Scientist: The target is a Tox-MPTase3 domain-containing protein from Crenothrix sp. D3, possibly just one domain of it: MKFSIADRATYPKLYRYIRYSMPQVATVGTIINNLQTYGSLSATQSRHALAWGNNPLIIITPLSTGQCGVPAANGCFRAASPDQIEIALDRALEFENGDAAATELTSSGRSVYVVGTTILHELCHWGRQLNGKPYTGIGEEGVDFEVATYGRNVG

The starting design is an 80-residue minibinder: NDDDPDGMTASETMEDILQYARDLISELEADPGDELALLNLGFVLTQALGHYEKHKSKFSPELTKKYRKTIRRILKYFIQ

The two are predicted to dock like this:
């Protein structure tokens, strides 16, 4: 994953999480398997995307007033911009500020970061586009990933 | 990694890793039960160890000392 120099200055905690924590997610068998099932990503493609310096580019943008085709979204993937994923500005600020809303519980009671679950959710759409299987509006693959991984839709 | 596409040196990258570790330790000091901070502290430990082994010859004595101090602080959370 990549993050712009300007965004690293604005969101230094999120930047370090993306750069130094997210690559280690590739060691989590359940996540890698669900990125294969729901994102069409091989283990190698998942490791590459999670490694720092590769596509997708993470974009921070307002998504709370219909910008992703729904009233409020935590993230967005756009087929017209296949090399990036978007994270909602309010979620990025919650994480950066350490707000209680930045974390949620899985169905099994484990804590997760909303921004982390959202990045993986959007990687499912990115991965399907990369592999010639674009989202068609039938079954939301990112939601299916979250249900399979966390026991519920997070955020 | 000297091949950072954004032009960060190996020393700048190490400072960045150590800053992330210090921030996570600060969160754990405020809330010792923070499972996510502890999990991510384990992730950053792996990053710090790997980066040091690859690039340690490039680091100033001051940076090497900061690295060792920070690693010792991290290990307090995983070694009893």
């Amino acid at each position: 994953m990549k993050f712009s120099i300007a965004d690293r200055a604005t969101y230094p905690k999120l930047y370090r999480y993306i750069r130094y924590s997210m690559p280690q997610v590739a060691t989590v068998g359940t996540i890698i398997n669900n990125l294969q099932t729901y994102g069409s990503l091989s283990a190698t493609q998942s490791r590459h995307a999670l490694a720092w310096g590769n596509n997708p580019l993470i974009i921070i943008t307002p998504l709370s007033t219909g910008q992703c085709g729904v009233p409020a979204a935590n993230g967005c993937f756009r087929a017209a911009s296949p090399d990036q994923i978007e994270i909602a500005l309010d979620r990025a600020l919650e994480f950066e500020n350490g707000d209680a809303a930045a974390t949620e519980l899985t169905s099994s009671g484990r804590s997760v970061y909303v921004v982390g679950t959202t990045i993986l959710h959007e990687l499912c759409h990115w991965g399907r586009q990369l592999n010639g299987k674009p989202y068609t509006g039938i079954g939301e693959e990112g939601v299916d990933f979250e249900v399979a991984t966390y026991g519920r839709n997070v955020g | 990694n000297d091949d950072d596409p954004d032009g960060m040196t190996a020393s700048e990258t190490m400072e960045d890793i150590l800053q992330y570790a210090r921030d996570l330790i600060s969160e754990l000091e405020a809330d010792p039960g923070d499972e996510l901070a502890l999990l991510n502290l384990g992730f950053v430990l792996t990053q710090a160890l790997g980066h040091y082994e690859k690039h340690k010859s490039k680091f100033s004595p001051e940076l090497t000392k900061k690295y060792r101090k920070t690693i010792r602080r991290i290990l307090k959370y995983f070694i009893q």

Where do they meet?

Colleague: The structures and binding effects are all computational predictions, with no experimental measurements behind them. In the binder's opening loop, D4 and D6 form salt bridges with target R19 and R8. On helix 1, binder D16 and E27 pair with target R16 and K13, while binder Y20 lies against the target's own Y20. On helix 2, binder L36 rests on target T103, S111, V112 and Y113, binder N40 hydrogen-bonds to target S21, and binder F43 covers target S21 and Q24.

Scientist: Take that design as the reference, the best so far. Does the D4N/D6N/D16S/Q47A variant weaken or strengthen its association with the target?

Colleague: Weakens it greatly, by prediction. The edits remove the charges that pair with target R19, R8 and R16, plus the amide that bonds to target Y20's backbone. Lost charge pairing is a plausible cause, but the variant has no reliable pose to inspect.

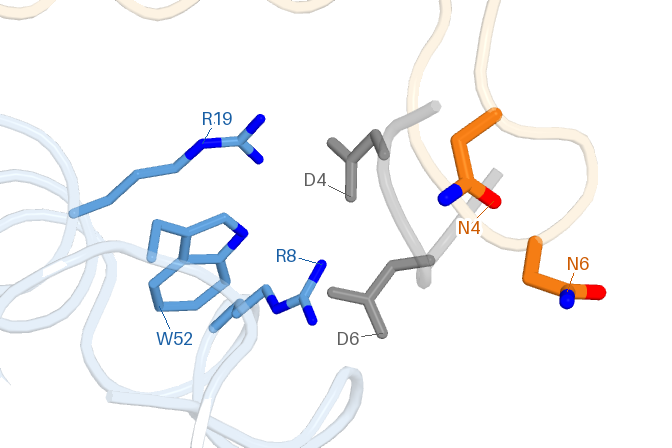
Binder D6N/D4N overlaid on the reference pose, with old side chains gray, new ones orange, and target R8, R19 and W52 blue. Only one of the repeated predictions is pictured each time, with dashes for its possible hydrogen bonds; the discussion ignores those that don't recur across predictions.

Scientist: Would D6S/M8S/D16N be a gain or a loss for binding?

Colleague: A large predicted loss, and the binder's placement becomes uncertain. Binder M8 only grazes the target in the reference, so suspicion falls on the aspartates. Asparagine keeps roughly the shape of binder D16 but cannot form its salt bridge with target R16.

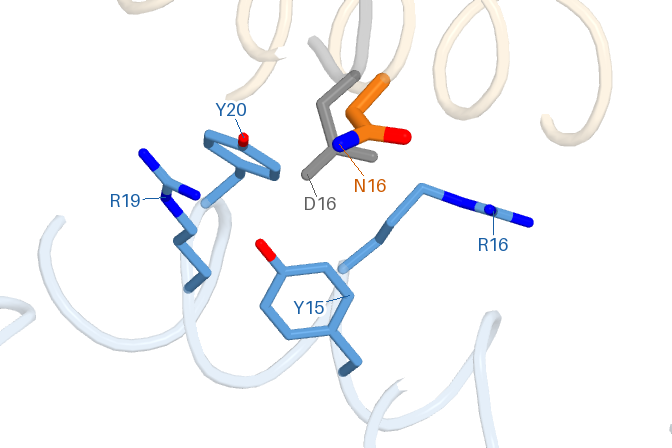
Binder D16N with target Y15, R16, R19 and Y20.

Scientist: What's P5I/T13V/S26A/S57D likely to do to binding?

Colleague: Likely enhance it. Binder I5 settles against target G53, which proline only brushes. Binder V13, like threonine, skims target R19 and Y20, and positions 26 and 57 make no lasting contact. Better loop packing or alanine's preference for helices may help, though neither is isolated. All four edits enter the reference.

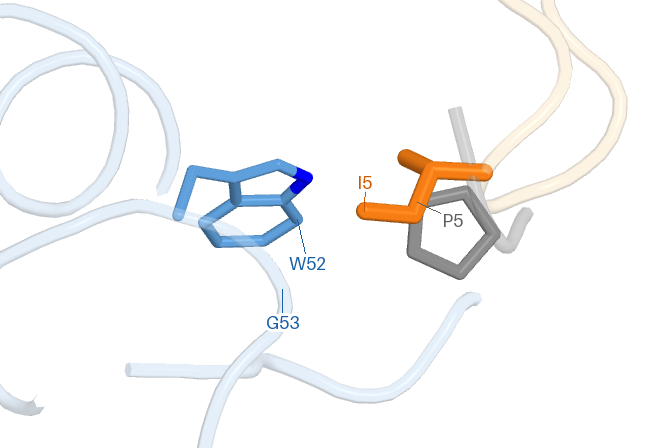
Binder P5I beside target W52 and G53.

Scientist: Does I5L/Y20F/F43Q weaken or strengthen the association?

Colleague: Weakens it sharply in the prediction, leaving no trustworthy pose. Phenylalanine lacks the hydroxyl with which binder Y20 can bond to target S21, and glutamine replaces the ring lying over target S21 and Q24. Either could matter, as could the reshaped side chain at binder position 5.

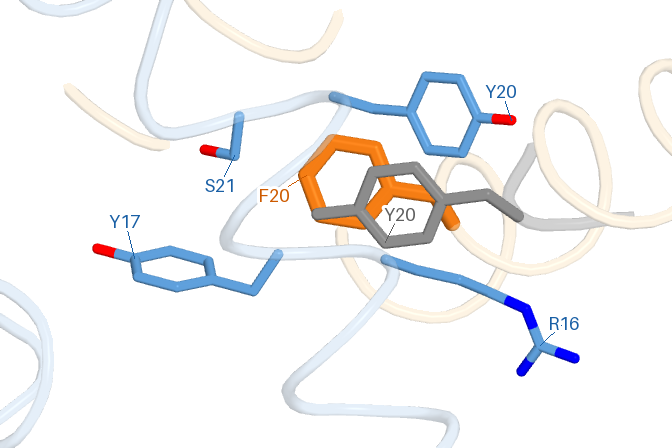
Binder Y20F with target R16, Y17, Y20 and S21.

Scientist: Would D6S/I17V/L36A be a gain or a loss?

Colleague: A large computed loss. Binder S6 gives up the salt bridge to target R8 and a hydrogen bond to target W52, while binder A36 no longer reaches target T103. Binder V17 still meets target Y20. New contacts elsewhere, with target Y17 and Y113, apparently don't compensate.

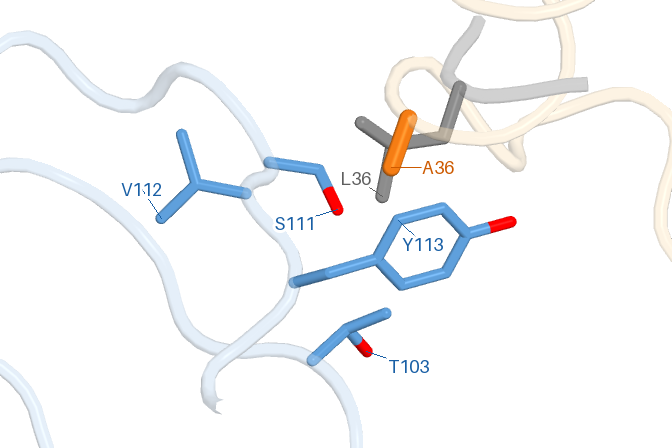
Binder L36A with target T103, S111, V112 and Y113.

Scientist: What's D6Y/M8W/F43N/Q47H likely to do?

Colleague: Likely diminish binding a great deal. Binder Y6 lies against target S4, I5 and R8, and binder W8 against target R8 and Y15, but the R8 salt bridge is gone. Binder N43 loses target S21, while binder H47 keeps target Y20. Added aromatic packing seems insufficient to offset the losses.

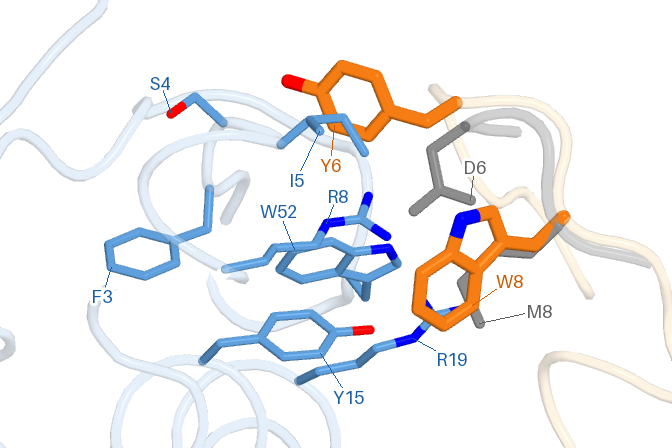
Binder D6Y/M8W with target residues including S4, I5, R8 and Y15.

Scientist: Does D6N/D16E/L36I/F43Y weaken or strengthen binding?

Colleague: It's predicted to weaken it greatly, conservative as the edits look. Binder I36 and Y43 keep the same neighbors. However, binder N6 touches target R8 without a charge to pair, and the longer binder E16 switches its salt bridge from target R16 to R19. The exact placement of the acids may matter.

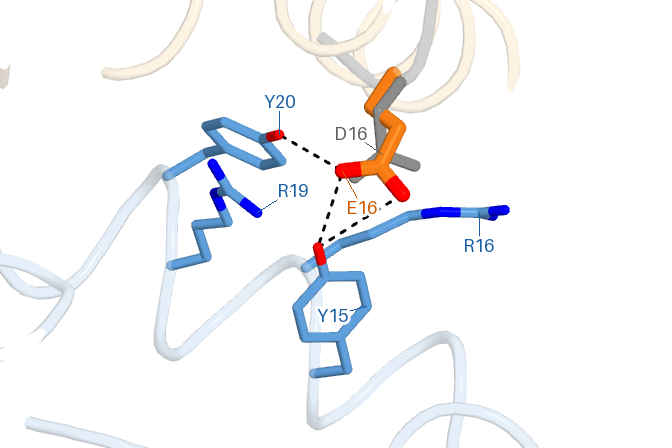
Binder D16E among target Y15, R16, R19 and Y20.

Scientist: Would Y20E/E35H/F43L/Q47E be a gain or a loss?

Colleague: A heavy loss is expected, with no dependable placement of the binder. In the reference, the rings of binder Y20 and F43 cover the target helix from R16 to Q24. Glutamate and leucine may be poor substitutes for those broad surfaces, although the other edits could contribute.

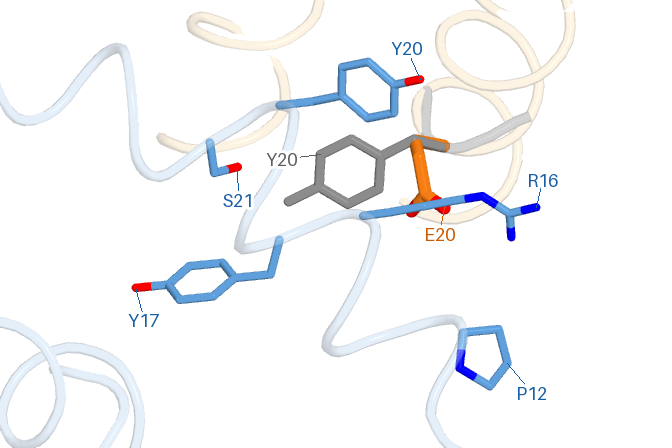
Binder Y20E overlaid on the reference pose, with target P12, R16, Y17, Y20 and S21.

Scientist: What's Q19M/E27P/E35H/F43L likely to do to binding?

Colleague: Likely diminish it severely. Binder M19 and L43 keep their partners, but binder P27 loses the salt bridge to target K13, and binder H35 loses a faint contact with target S111. The bridge between binder D23 and target R16 also disappears, perhaps because proline, lacking a backbone hydrogen-bond donor, disturbs helix 1.

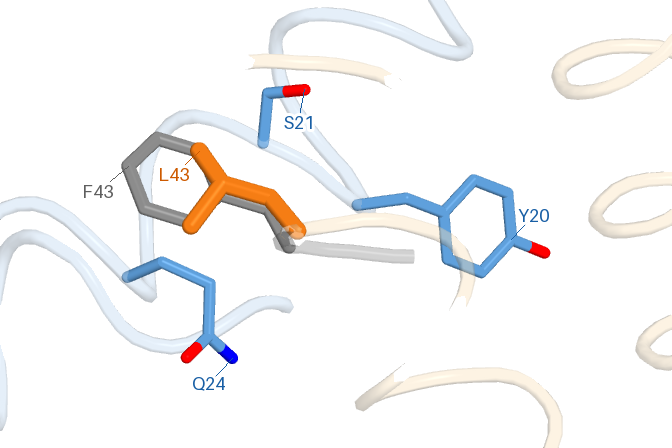
Binder F43L with target Y20, S21 and Q24.

Scientist: Does D16I/Y20M/E27Q/F43K weaken or strengthen the association?

Colleague: Weakens it greatly, as modelled, and the new contacts can't be assigned. The acids facing target R16 and K13 vanish along with both central rings. Lysine also adds positive charge near an already basic surface, which may be unfavorable.

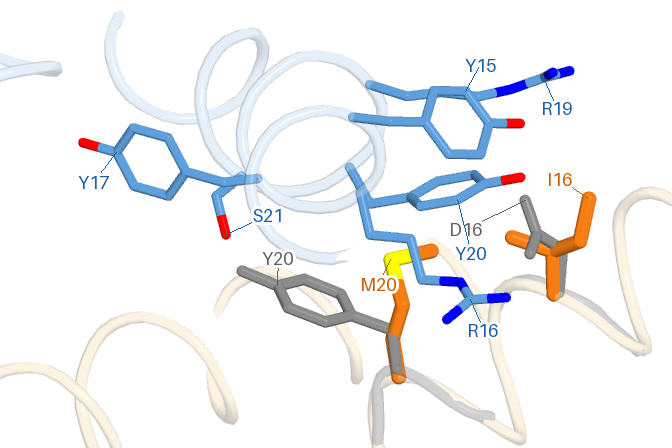
Binder Y20M/D16I overlaid on the reference pose, with target Y15, R16, Y17, R19, Y20 and S21.

Scientist: Would M8Y/D16A/L36I/F43L be a gain or a loss?

Colleague: A large predicted loss, without a settled pose. Alanine can reproduce neither binder D16's salt bridge to target R16 nor its hydrogen bonds to target Y15 and Y20. That is a reasonable suspect, but binder F43 loses its ring at the same time.

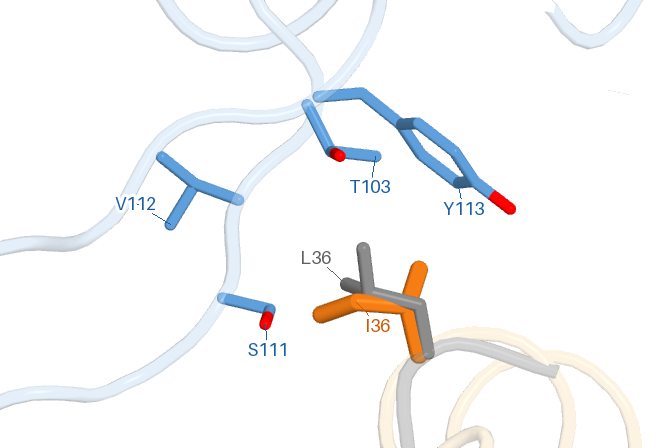
Binder L36I overlaid on the reference pose, with target T103, S111, V112 and Y113.

Scientist: What's L36P/T46I/Q47A likely to do?

Colleague: Likely enhance binding. Binder P36 releases target V112 but keeps T103, S111 and Y113. It sits near the start of helix 2, where proline is generally easier to accommodate. Binder I46 stays on target Q24, and binder position 47 shifts there from target Y20.

Binder E35, N40 and F43 gain packing with target R110, Y113 and V25, respectively, although binder D16 loses its bond to target Y15 and binder Q19 leaves target R16. Helix 2 may seat more snugly, but the credit belongs to the whole set, which joins the reference.

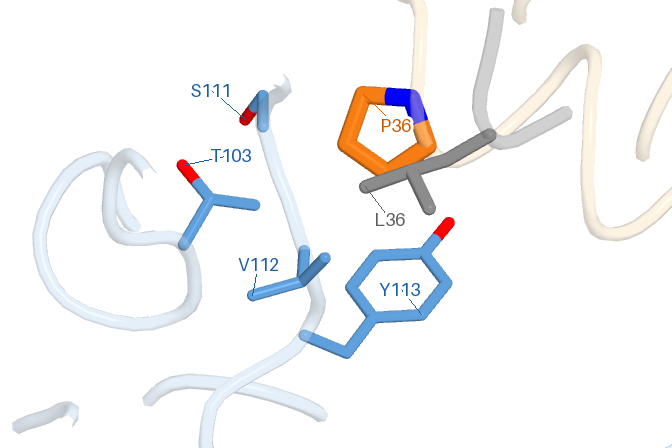
Binder L36P with target T103, S111, V112 and Y113.

Scientist: Does E35Y/N40I/F43V/I46M weaken or strengthen binding?

Colleague: The prediction is much weaker binding, with no clear arrangement of the complex. The edits remove binder E35's charge opposite target R110 and binder N40's amide opposite target S21. Valine is also probably too short to span target S21, Q24, V25 and V28 as binder F43 does.

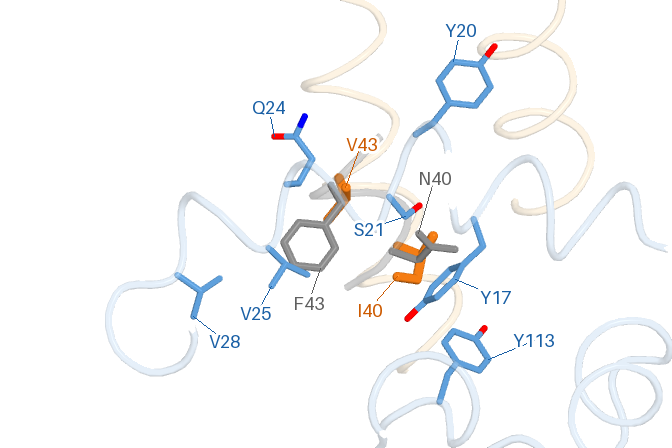
Binder F43V/N40I with target Y17, Y20, S21, Q24, V25, V28 and Y113.

Scientist: Would E27D/K65E/I71V be a gain or a loss?

Colleague: A large loss, as computed. Binder D27 keeps the charge but seems too short to bridge to target K13, and binder P36 loses target T103. Hydrogen bonds gained to target W52 and Y15 don't rescue it. The helix 3 edits have no stable target contacts, so contacts can't explain any part they play.

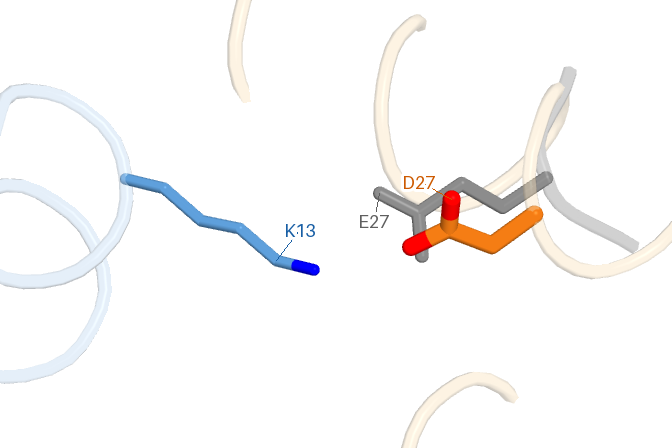
Binder E27D beside target K13.

Scientist: What's D23E/N40V/A47H likely to do to binding?

Colleague: Likely diminish it greatly. Binder E23 loses aspartate's salt bridge to target R16. Binder V40 still lies against target Y17 and Y113, but its side chain cannot hydrogen-bond to target S21. Binder H47 adds bonds to target Q24 and the backbone of target Y20, apparently too little in exchange.

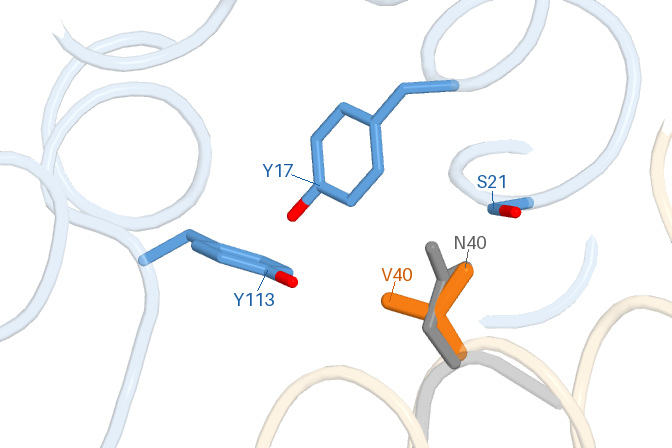
Binder N40V with target Y17, S21 and Y113.

Scientist: Does V13E/E27Q/P36L/L39I weaken or strengthen the association?

Colleague: Weakens it in the prediction, though less severely than the other losses. Binder E13 gains a salt bridge to target R19, while binder Q27 loses the one to target K13. Binder L36 regains target V112, and binder I39 brushes target R110. Meanwhile, binder E35 loses its R110 packing and its bond to target S111's backbone, and binder N40 leaves target Y113. That suggests helix 2 sits less well.

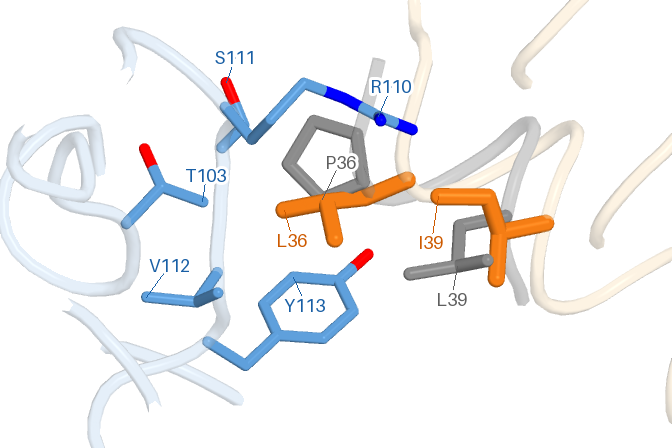
Binder P36L/L39I with target T103, R110, S111, V112 and Y113.

Scientist: Which design is best overall?

Colleague: The one carrying P5I/T13V/S26A/S57D and L36P/T46I/Q47A. It is predicted to bind far better than the start, with a confidently modelled interface: NDDDIDGMTASEVMEDILQYARDLIAELEADPGDEPALLNLGFVLIAALGHYEKHKDKFSPELTKKYRKTIRRILKYFIQ

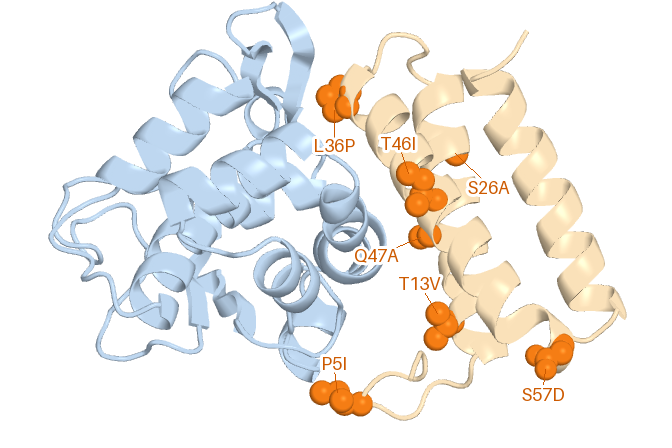
The final complex, with the target pale blue, the binder pale orange, and side chains that differ from the start as orange spheres.

Scientist: So what does this target want from a binder?

Colleague: The predictions favor acids of the right reach around an aromatic center. Binder D4 and D6 meet target R19 and R8, binder D16 and D23 share target R16, and binder E27 and E35 meet target K13 and R110. In the center, they favor binder Y20 and F43 against the target helix, with binder Y20 and N40 hydrogen-bonding to target S21. Nonpolar side chains complete the fit: binder I17 on target Y20, binder P36 by target T103, S111 and Y113, and binder I46 and A47 on target Q24.

They argue against neutralizing or resizing those acids, replacing the central rings, making binder position 40 nonpolar, or putting proline at binder position 27. Because every variant combines edits, each of these single-position preferences remains an inference.